# Redesigning a strand-and-helix minibinder against an AsnC family regulator, edit by edit

The target is an AsnC family transcriptional regulator from Rhodobacterales, possibly one domain of the full protein. Proteins of this family are bacterial DNA-binding regulators.

Target sequence: MNKTIAHPAKMDETDRRIIDALQRDGRLSNVELANRVGLSPTPCLRRVRRLEETGAITGYRAELGRAAVGLTLTVFVEITVTRHTRGNADEVEAALANVPGLVACHMVSGNADFLAEMAVADLPAYERVLTNHILTIPAVDNVRSNFALRPVRAAQPLQVAAHHID

The site combines two surfaces. One is a helix offering L123, P124, E127, L130 and T131. The other is a strand running from D141 to F147, with L149 and R150 just beyond it. So there is a greasy patch, a strand with backbone groups free to pair, and a few charges: E127 and D141 are acidic, R144 and R150 basic.

The binder is an 81-residue minibinder.

Starting sequence: GRKIATAVYRKDSTREEGIRGVEDLLRRVEEDPEIDNLFVSLEVDAKNPETKRIFFELLRRLEEVFAEFWRNMREREERRR

Computed backbone of the complex, before any changes:
Amino acid sequence: MNKTIAHPAKMDETDRRIIDALQRDGRLSNVELANRVGLSPTPCLRRVRRLEETGAITGYRAELGRAAVGLTLTVFVEITVTRHTRGNADEVEAALANVPGLVACHMVSGNADFLAEMAVADLPAYERVLTNHILTIPAVDNVRSNFALRPVRAAQPLQVAAHHID
Amino acid sequence: GRKIATAVYRKDSTREEGIRGVEDLLRRVEEDPEIDNLFVSLEVDAKNPETKRIFFELLRRLEEVFAEFWRNMREREERRR
Repeated sequence: MNKTIAHPAKMDETDRRIIDALQRDGRLSNVELANRVGLSPTPCLRRVRRLEETGAITGYRAELGRAAVGLTLTVFVEITVTRHTRGNADEVEAALANVPGLVACHMVSGNADFLAEMAVADLPAYERVLTNHILTIPAVDNVRSNFALRPVRAAQPLQVAAHHID
Repeated sequence: GRKIATAVYRKDSTREEGIRGVEDLLRRVEEDPEIDNLFVSLEVDAKNPETKRIFFELLRRLEEVFAEFWRNMREREERRR
């Protein structure tokens, strides 16, 4: 075995089927889940607990329809850092951690340094977040706002392959 | 097969170019109710107050664009009944 290859949490095909089912319906009872994956309830529960403990399942959340809850505006925000030093990048990353309405943020390759996804109520709400929380960050050089109004398909279940088990 | 209307404002664009871009976007949305996606990209130089001012001016104009877009989407949904 190549010791430089880090394997994610070891999962067999039954584990893969469990996480596939739960990604599609996180409210399945243990009995329903066990039936779907071909297990009795006790071993199914043991596997789910292990998947939670190892971090393969990080949590369960309600999935919201943004329009239904008044978050009608999605903005993809490209942020460029003044001089690409580790200190400047760290400053921006730290400041972005608590920006209201920020759904996700990644450090990215390309001309921008960060790509943030924001879900806000409307344009005035977005303006306030920009003015108060993003454009005030000293190490931010440039911000490019990309407005996407139409909801895109809900997040897909992650495609996870079963791993070899010794 | 989806129709997207796009407007882009870069930080080295003039104010007039920015305003014309958003106004052209509104015209396209008004003229083609089959447009079902908007992609609007506005750039702000964080250290330049003039680009901030222009950006916020463009945001105000975008409200009309979004209103027209949503009107078209509602009308399309009603036709599917």

Its strand 2 pairs with the target strand: V40, L42 and V44 make backbone H-bonds to F147, S145 and V143. Its helix 2 lays F55, F56, L59, L62 and F66 over the target's leucines and F147. Every structure and every effect below was worked out by computer; nothing was tested at the bench.

Each candidate is made from the working design, which is the best one so far.

## R2->L

R2->L / the target: no effect, as predicted. The working design stays as it is. R2 sits in the loop at the start of the binder, near the target's R150, and two positive charges do not attract. Leucine removes that mismatch but makes only marginal contact with R150. Probably there is too little contact at this end for the swap to matter.

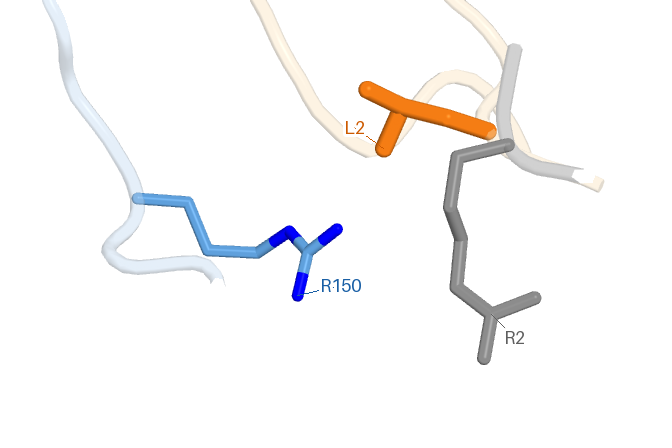
Close-up of R2->L beside the target's R150, with the old side chain gray, the new one orange and the target's residues blue. Here and below, any dashes link polar atoms that lie close in one sampled model; the discussion ignores those that don't recur across predictions.

## D36->E

Basically, D36->E pushes predicted binding nowhere, and the edit is not kept. D36 is in the loop before strand 2, at the outer limit of reach to the target's R150. Glutamate has the same charge on a longer side chain, yet it holds no steady contact. Elsewhere, the binder's R60 picks up a salt bridge with the target's E127. Opposite charges suit each other there, but the gain doesn't show in the ranking.

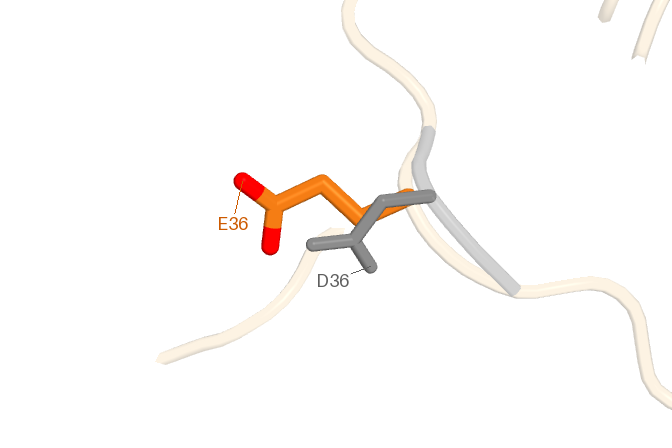
Close-up of D36->E, with the old binder laid onto the new pose and no target residue close enough to be drawn.

## F69->A

Against the working design, F69->A likely ties on binding, so the working design is unchanged. F69 is late in helix 2 and only grazes the target's L149. Alanine is too small to reach it. Meanwhile the binder's M73 now covers L149, F56 reaches L130, and R60 pairs with E127. Those new contacts may make up for the lost ring, though that is a guess.

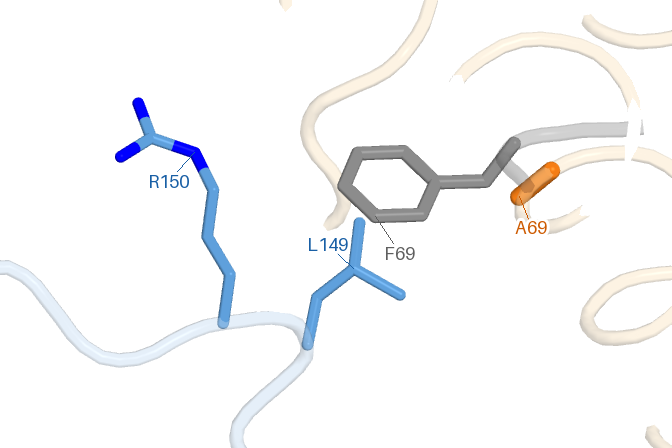
Close-up of F69->A near the target's L149 and R150.

## E63->N

Flagging E63->N — probably indistinguishable from the working design, which stays put. E63 is in the middle of helix 2, resting against the target's L123. Asparagine drops the negative charge but keeps that contact. With the same neighbor still covered, a small predicted effect is no surprise.

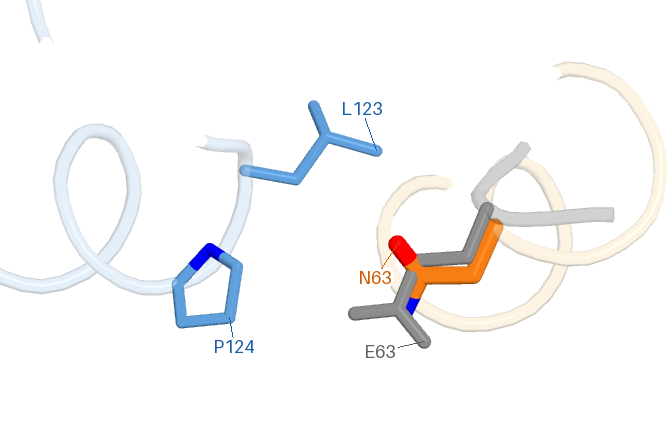
Close-up of E63->N near the target's L123 and P124.

## N37->D + L38->E + L42->A

Curator note — with N37->D + L38->E + L42->A in place, the binder plausibly binds the target the same. None of the three is kept. All sit on strand 2. D37 still has only a slight contact with R150. E38 loses most of leucine's grip on L149. A42 keeps its backbone H-bond to S145 but no longer covers F147. Losing that much greasy contact without a predicted penalty is surprising, and the contacts don't explain it. F56 does gain L130.

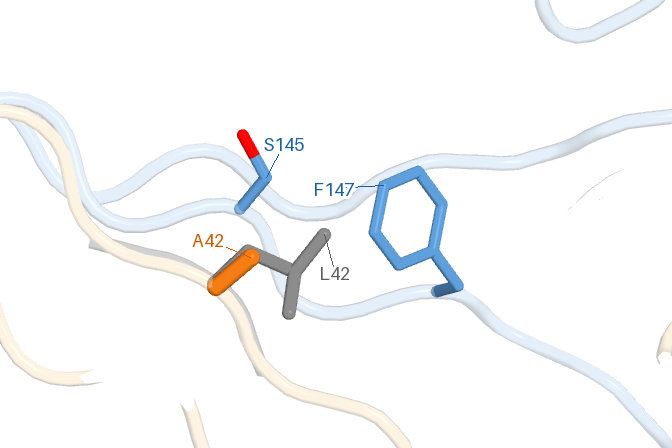
Close-up of L42->A near the target's S145 and F147.

## A7->L

Taken alone, the A7->L variant may well bind the target more tightly than the working design, and it becomes the new working design. Residue 7 is on strand 1 and has no steady target contact before or after. What changes is in helix 2, where F56 now lies against the target's L130 and L135. Any benefit must therefore be indirect. The L130 contact alone is a weak explanation, since it also appeared in candidates that only tied.

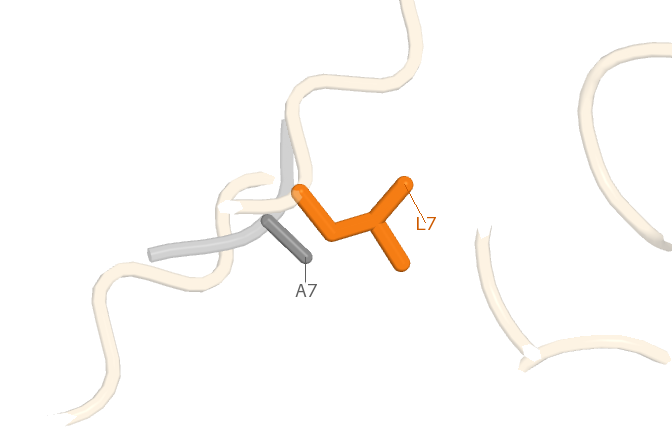
Close-up of A7->L, with no target residue close enough to be drawn.

## R60->K

R60->K / the target: no effect, by prediction, and L7 goes on without it. R60 is on helix 2, within marginal reach of the target's E127. Lysine carries the same positive charge but makes no steady contact. The original contact was so slight that there was probably little to lose.

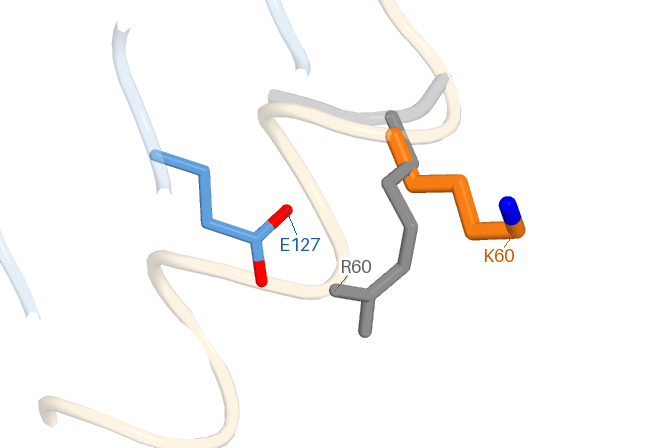
Close-up of R60->K near the target's E127.

## L42->V + A46->H + E63->R

Basically, L42->V + A46->H + E63->R pushes predicted binding downward, and all three are dropped. V42 keeps the backbone H-bond to S145 but loses F147, perhaps because valine is shorter. H46, in the loop after strand 2, gains H-bonds to the backbone of L135 and I137, yet K52 lets go of L135. R63 still touches L123 and P124. With three edits at once, the loss can't be pinned on any one of them. It does show that extra H-bonds don't guarantee a better prediction.

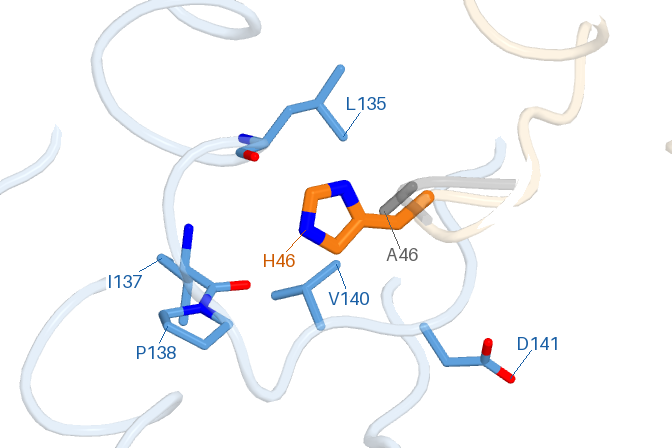
Close-up of A46->H near the target's L135, I137, P138, V140 and D141.

## L42->Y + E43->R + L59->I

Against the working design, L42->Y + E43->R + L59->I likely loses on binding, so the working design stands. E43, on strand 2, H-bonds to the target's N142 and forms a salt bridge with R144. Arginine gives up both and puts positive charge next to positive charge, which is a plausible part of the problem. Y42 loses F147, and so does I59 on helix 2, though I59 picks up L123. The edits came together, so their shares are unknown.

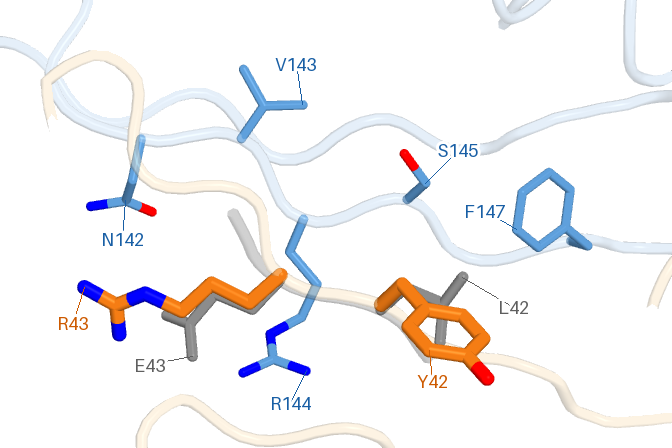
Close-up of E43->R and L42->Y near the target's N142, V143, R144, S145 and F147.

## L38->F

Flagging L38->F — probably looser than the working design, which keeps its leucine. L38 opens the paired stretch of strand 2 and covers the target's L149. Phenylalanine still covers it, but F66 on helix 2 no longer does. The bulkier ring may be crowding its neighbor out of a shared spot.

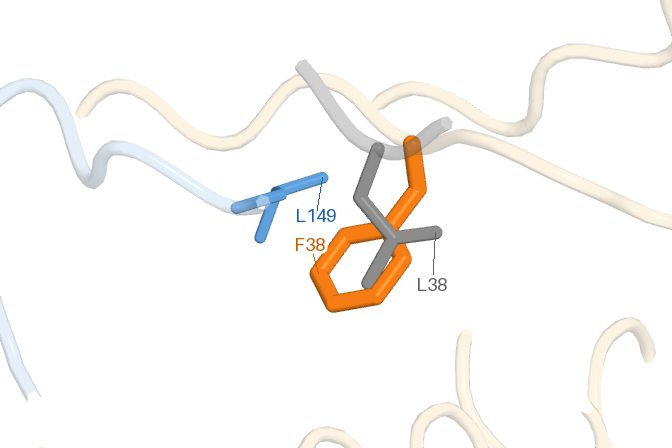
Close-up of L38->F near the target's L149.

## L42->Y

Curator note — with L42->Y in place, the binder plausibly binds the target worse, and L42 is retained. This is one edit from the earlier triple, now tested by itself. The backbone H-bond to S145 survives, but the side chain no longer covers F147, and V44 loses V143. Tyrosine is larger and more polar than leucine, and probably fits this spot less well.

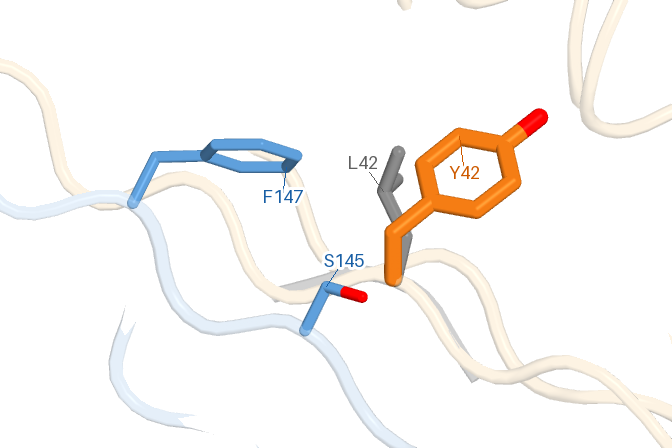
Close-up of L42->Y near the target's S145 and F147.

## R2->W + K52->M + F55->H

Taken together, R2->W + K52->M + F55->H may well bind the target less tightly than the working design, and none is adopted. W2 makes only slight contact with R150, and M52 covers L135 just as lysine did. H55, on helix 2, mostly loses L130; a polar ring is a poorer match for leucine. V40 also loses its backbone H-bond to F147. F55->H is a reasonable suspect, but it was not tested separately.

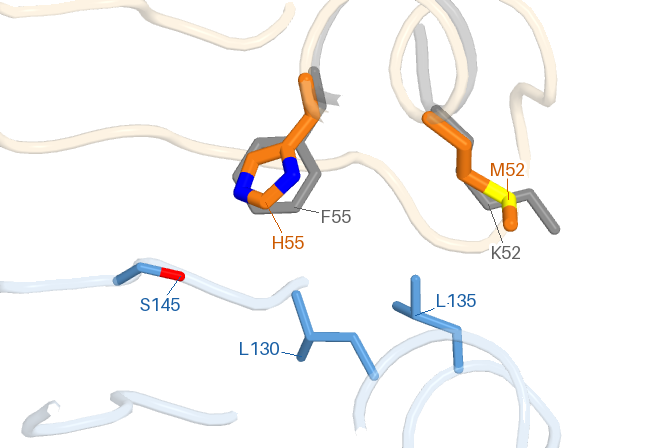
Close-up of F55->H and K52->M near the target's L130, L135 and S145.

## W70->E

W70->E / the target: no effect, on the predictions, and the tryptophan stays. W70 is near the end of helix 2, against the target's L149. Glutamate makes no steady contact at all. Other side chains also cover L149, so this one may be partly redundant.

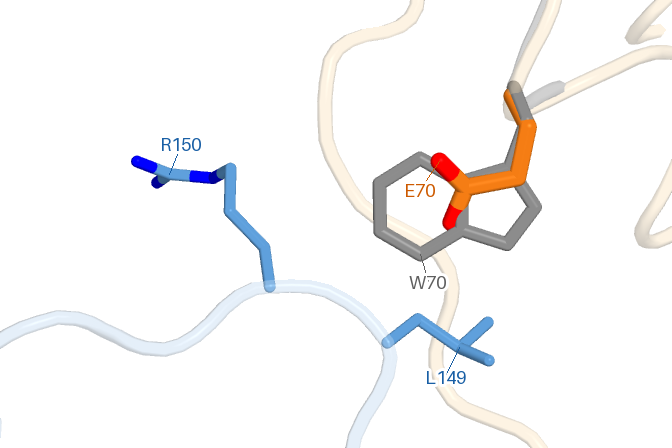
Close-up of W70->E near the target's L149 and R150.

## E63->R

Basically, E63->R pushes predicted binding upward, and the edit joins L7 in the working design. Both side chains touch L123 and P124, so the contact list doesn't separate them. Charge might: the target's acidic E127 is nearby, and a positive side chain should suit it better than a negative one. Neutral asparagine only tied here, which fits. Since arginine helps on its own, the earlier triple with V42 and H46 probably lost because of those other edits.

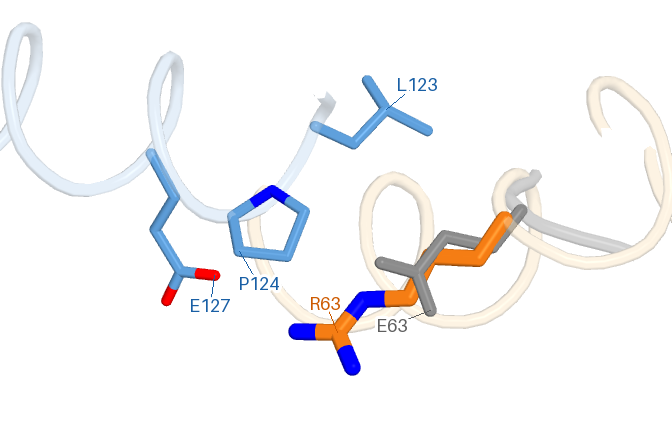
Close-up of E63->R near the target's L123, P124 and E127.

## N37->D + L38->M + A46->F

Against the working design, N37->D + L38->M + A46->F likely loses on binding, and all three are discarded. D37 gains a salt bridge with R150, and M38 still covers L149. F46 keeps the backbone H-bond to D141 but trades its V140 and D141 packing for L135 and V143. Helix 2 loses two contacts, F69 with L149 and M73 with R150. A large ring in this loop may disturb the fit, but the edits can't be separated.

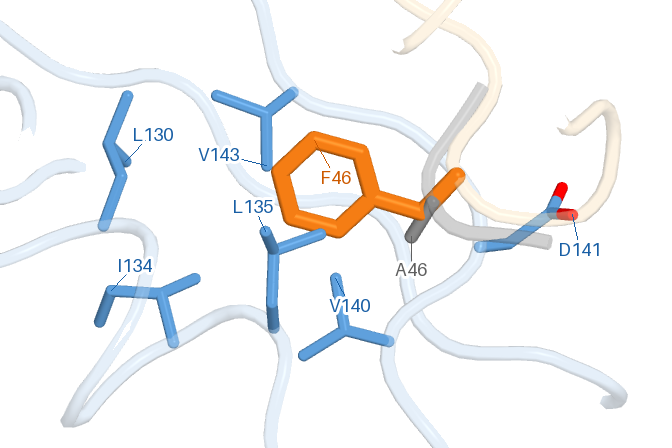
Close-up of A46->F near the target's L130, I134, L135, V140, D141 and V143.

## W70->R

Flagging W70->R — probably indistinguishable from the working design, so W70 remains. Arginine leaves L149 and H-bonds to the backbone of T72 instead, while M73 loses R150. Glutamate also tied here without any new contact, so the T72 bond needn't be what holds the prediction level. The position simply seems tolerant.

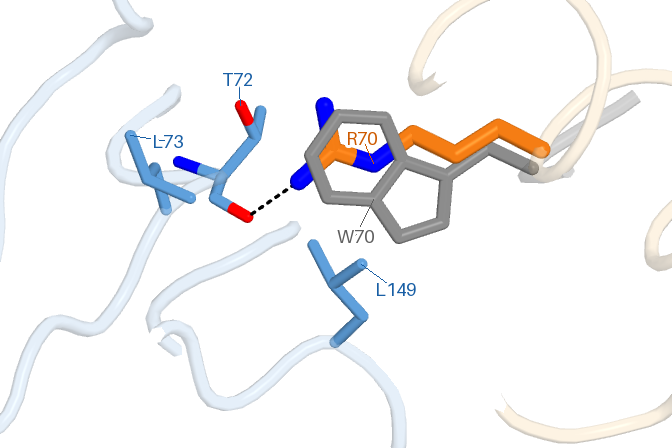
Close-up of W70->R near the target's T72, L73 and L149.

## E23->R + L26->Q + T51->S

Curator note — with E23->R + L26->Q + T51->S in place, the binder plausibly binds the target better, and all three edits are adopted. E23 and L26 are on helix 1, T51 on helix 2. None has a steady target contact before or after, so the interface doesn't explain the gain, and no single edit can claim it.

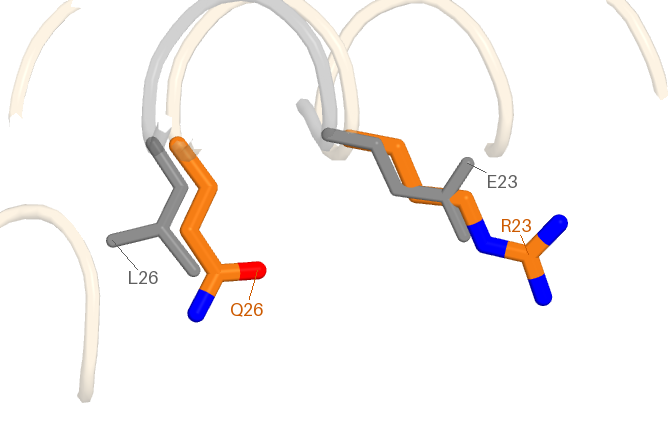
Close-up of E23->R and L26->Q, with no target residue close enough to be drawn.

## The best design

The best design carries A7->L, E63->R, E23->R, L26->Q and T51->S. It is predicted to be far better than the start, with a confidently modelled interface.

Final sequence: GRKIATLVYRKDSTREEGIRGVRDLQRRVEEDPEIDNLFVSLEVDAKNPESKRIFFELLRRLREVFAEFWRNMREREERRR

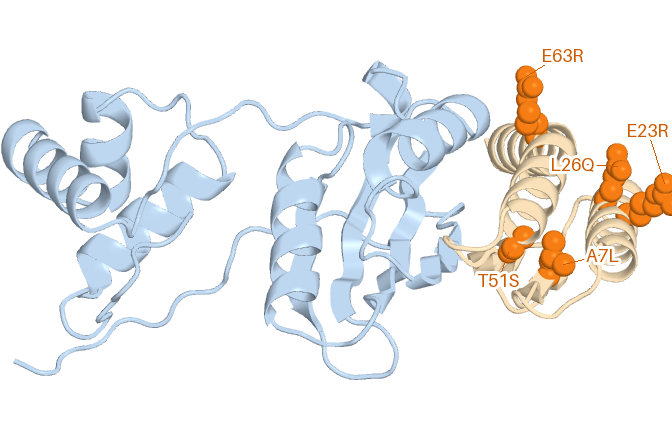
The whole final complex, with the target pale blue, the binder pale orange and the side chains that differ from the start shown as orange spheres.

## What this target wants from a binder

The predictions favor a strand that pairs with target residues 141 to 147, backed by a greasy helix. On the strand, keep leucine at 42: tyrosine alone is predicted to hurt, and valine lost as part of a group, though alanine tied in another. Leucine also looks best at 38, where phenylalanine alone did worse. Keep an acid at 43 to face R144 and N142; arginine there lost, but in company. Keep 46 small, with the same caveat for histidine and phenylalanine.

On the helix, keep F55, F56, L59 and F66 against L123, L130, L135 and F147. A polar ring at 55 is a risk, though not one tested alone. Position 63 favors a positive side chain near E127. Positions 2, 60, 69 and 70 tolerated single edits, so they are poor places to look for large gains.

Finally, don't ignore residues away from the interface. Every adopted edit except E63->R lies outside it, and the contacts don't fully explain why those edits help.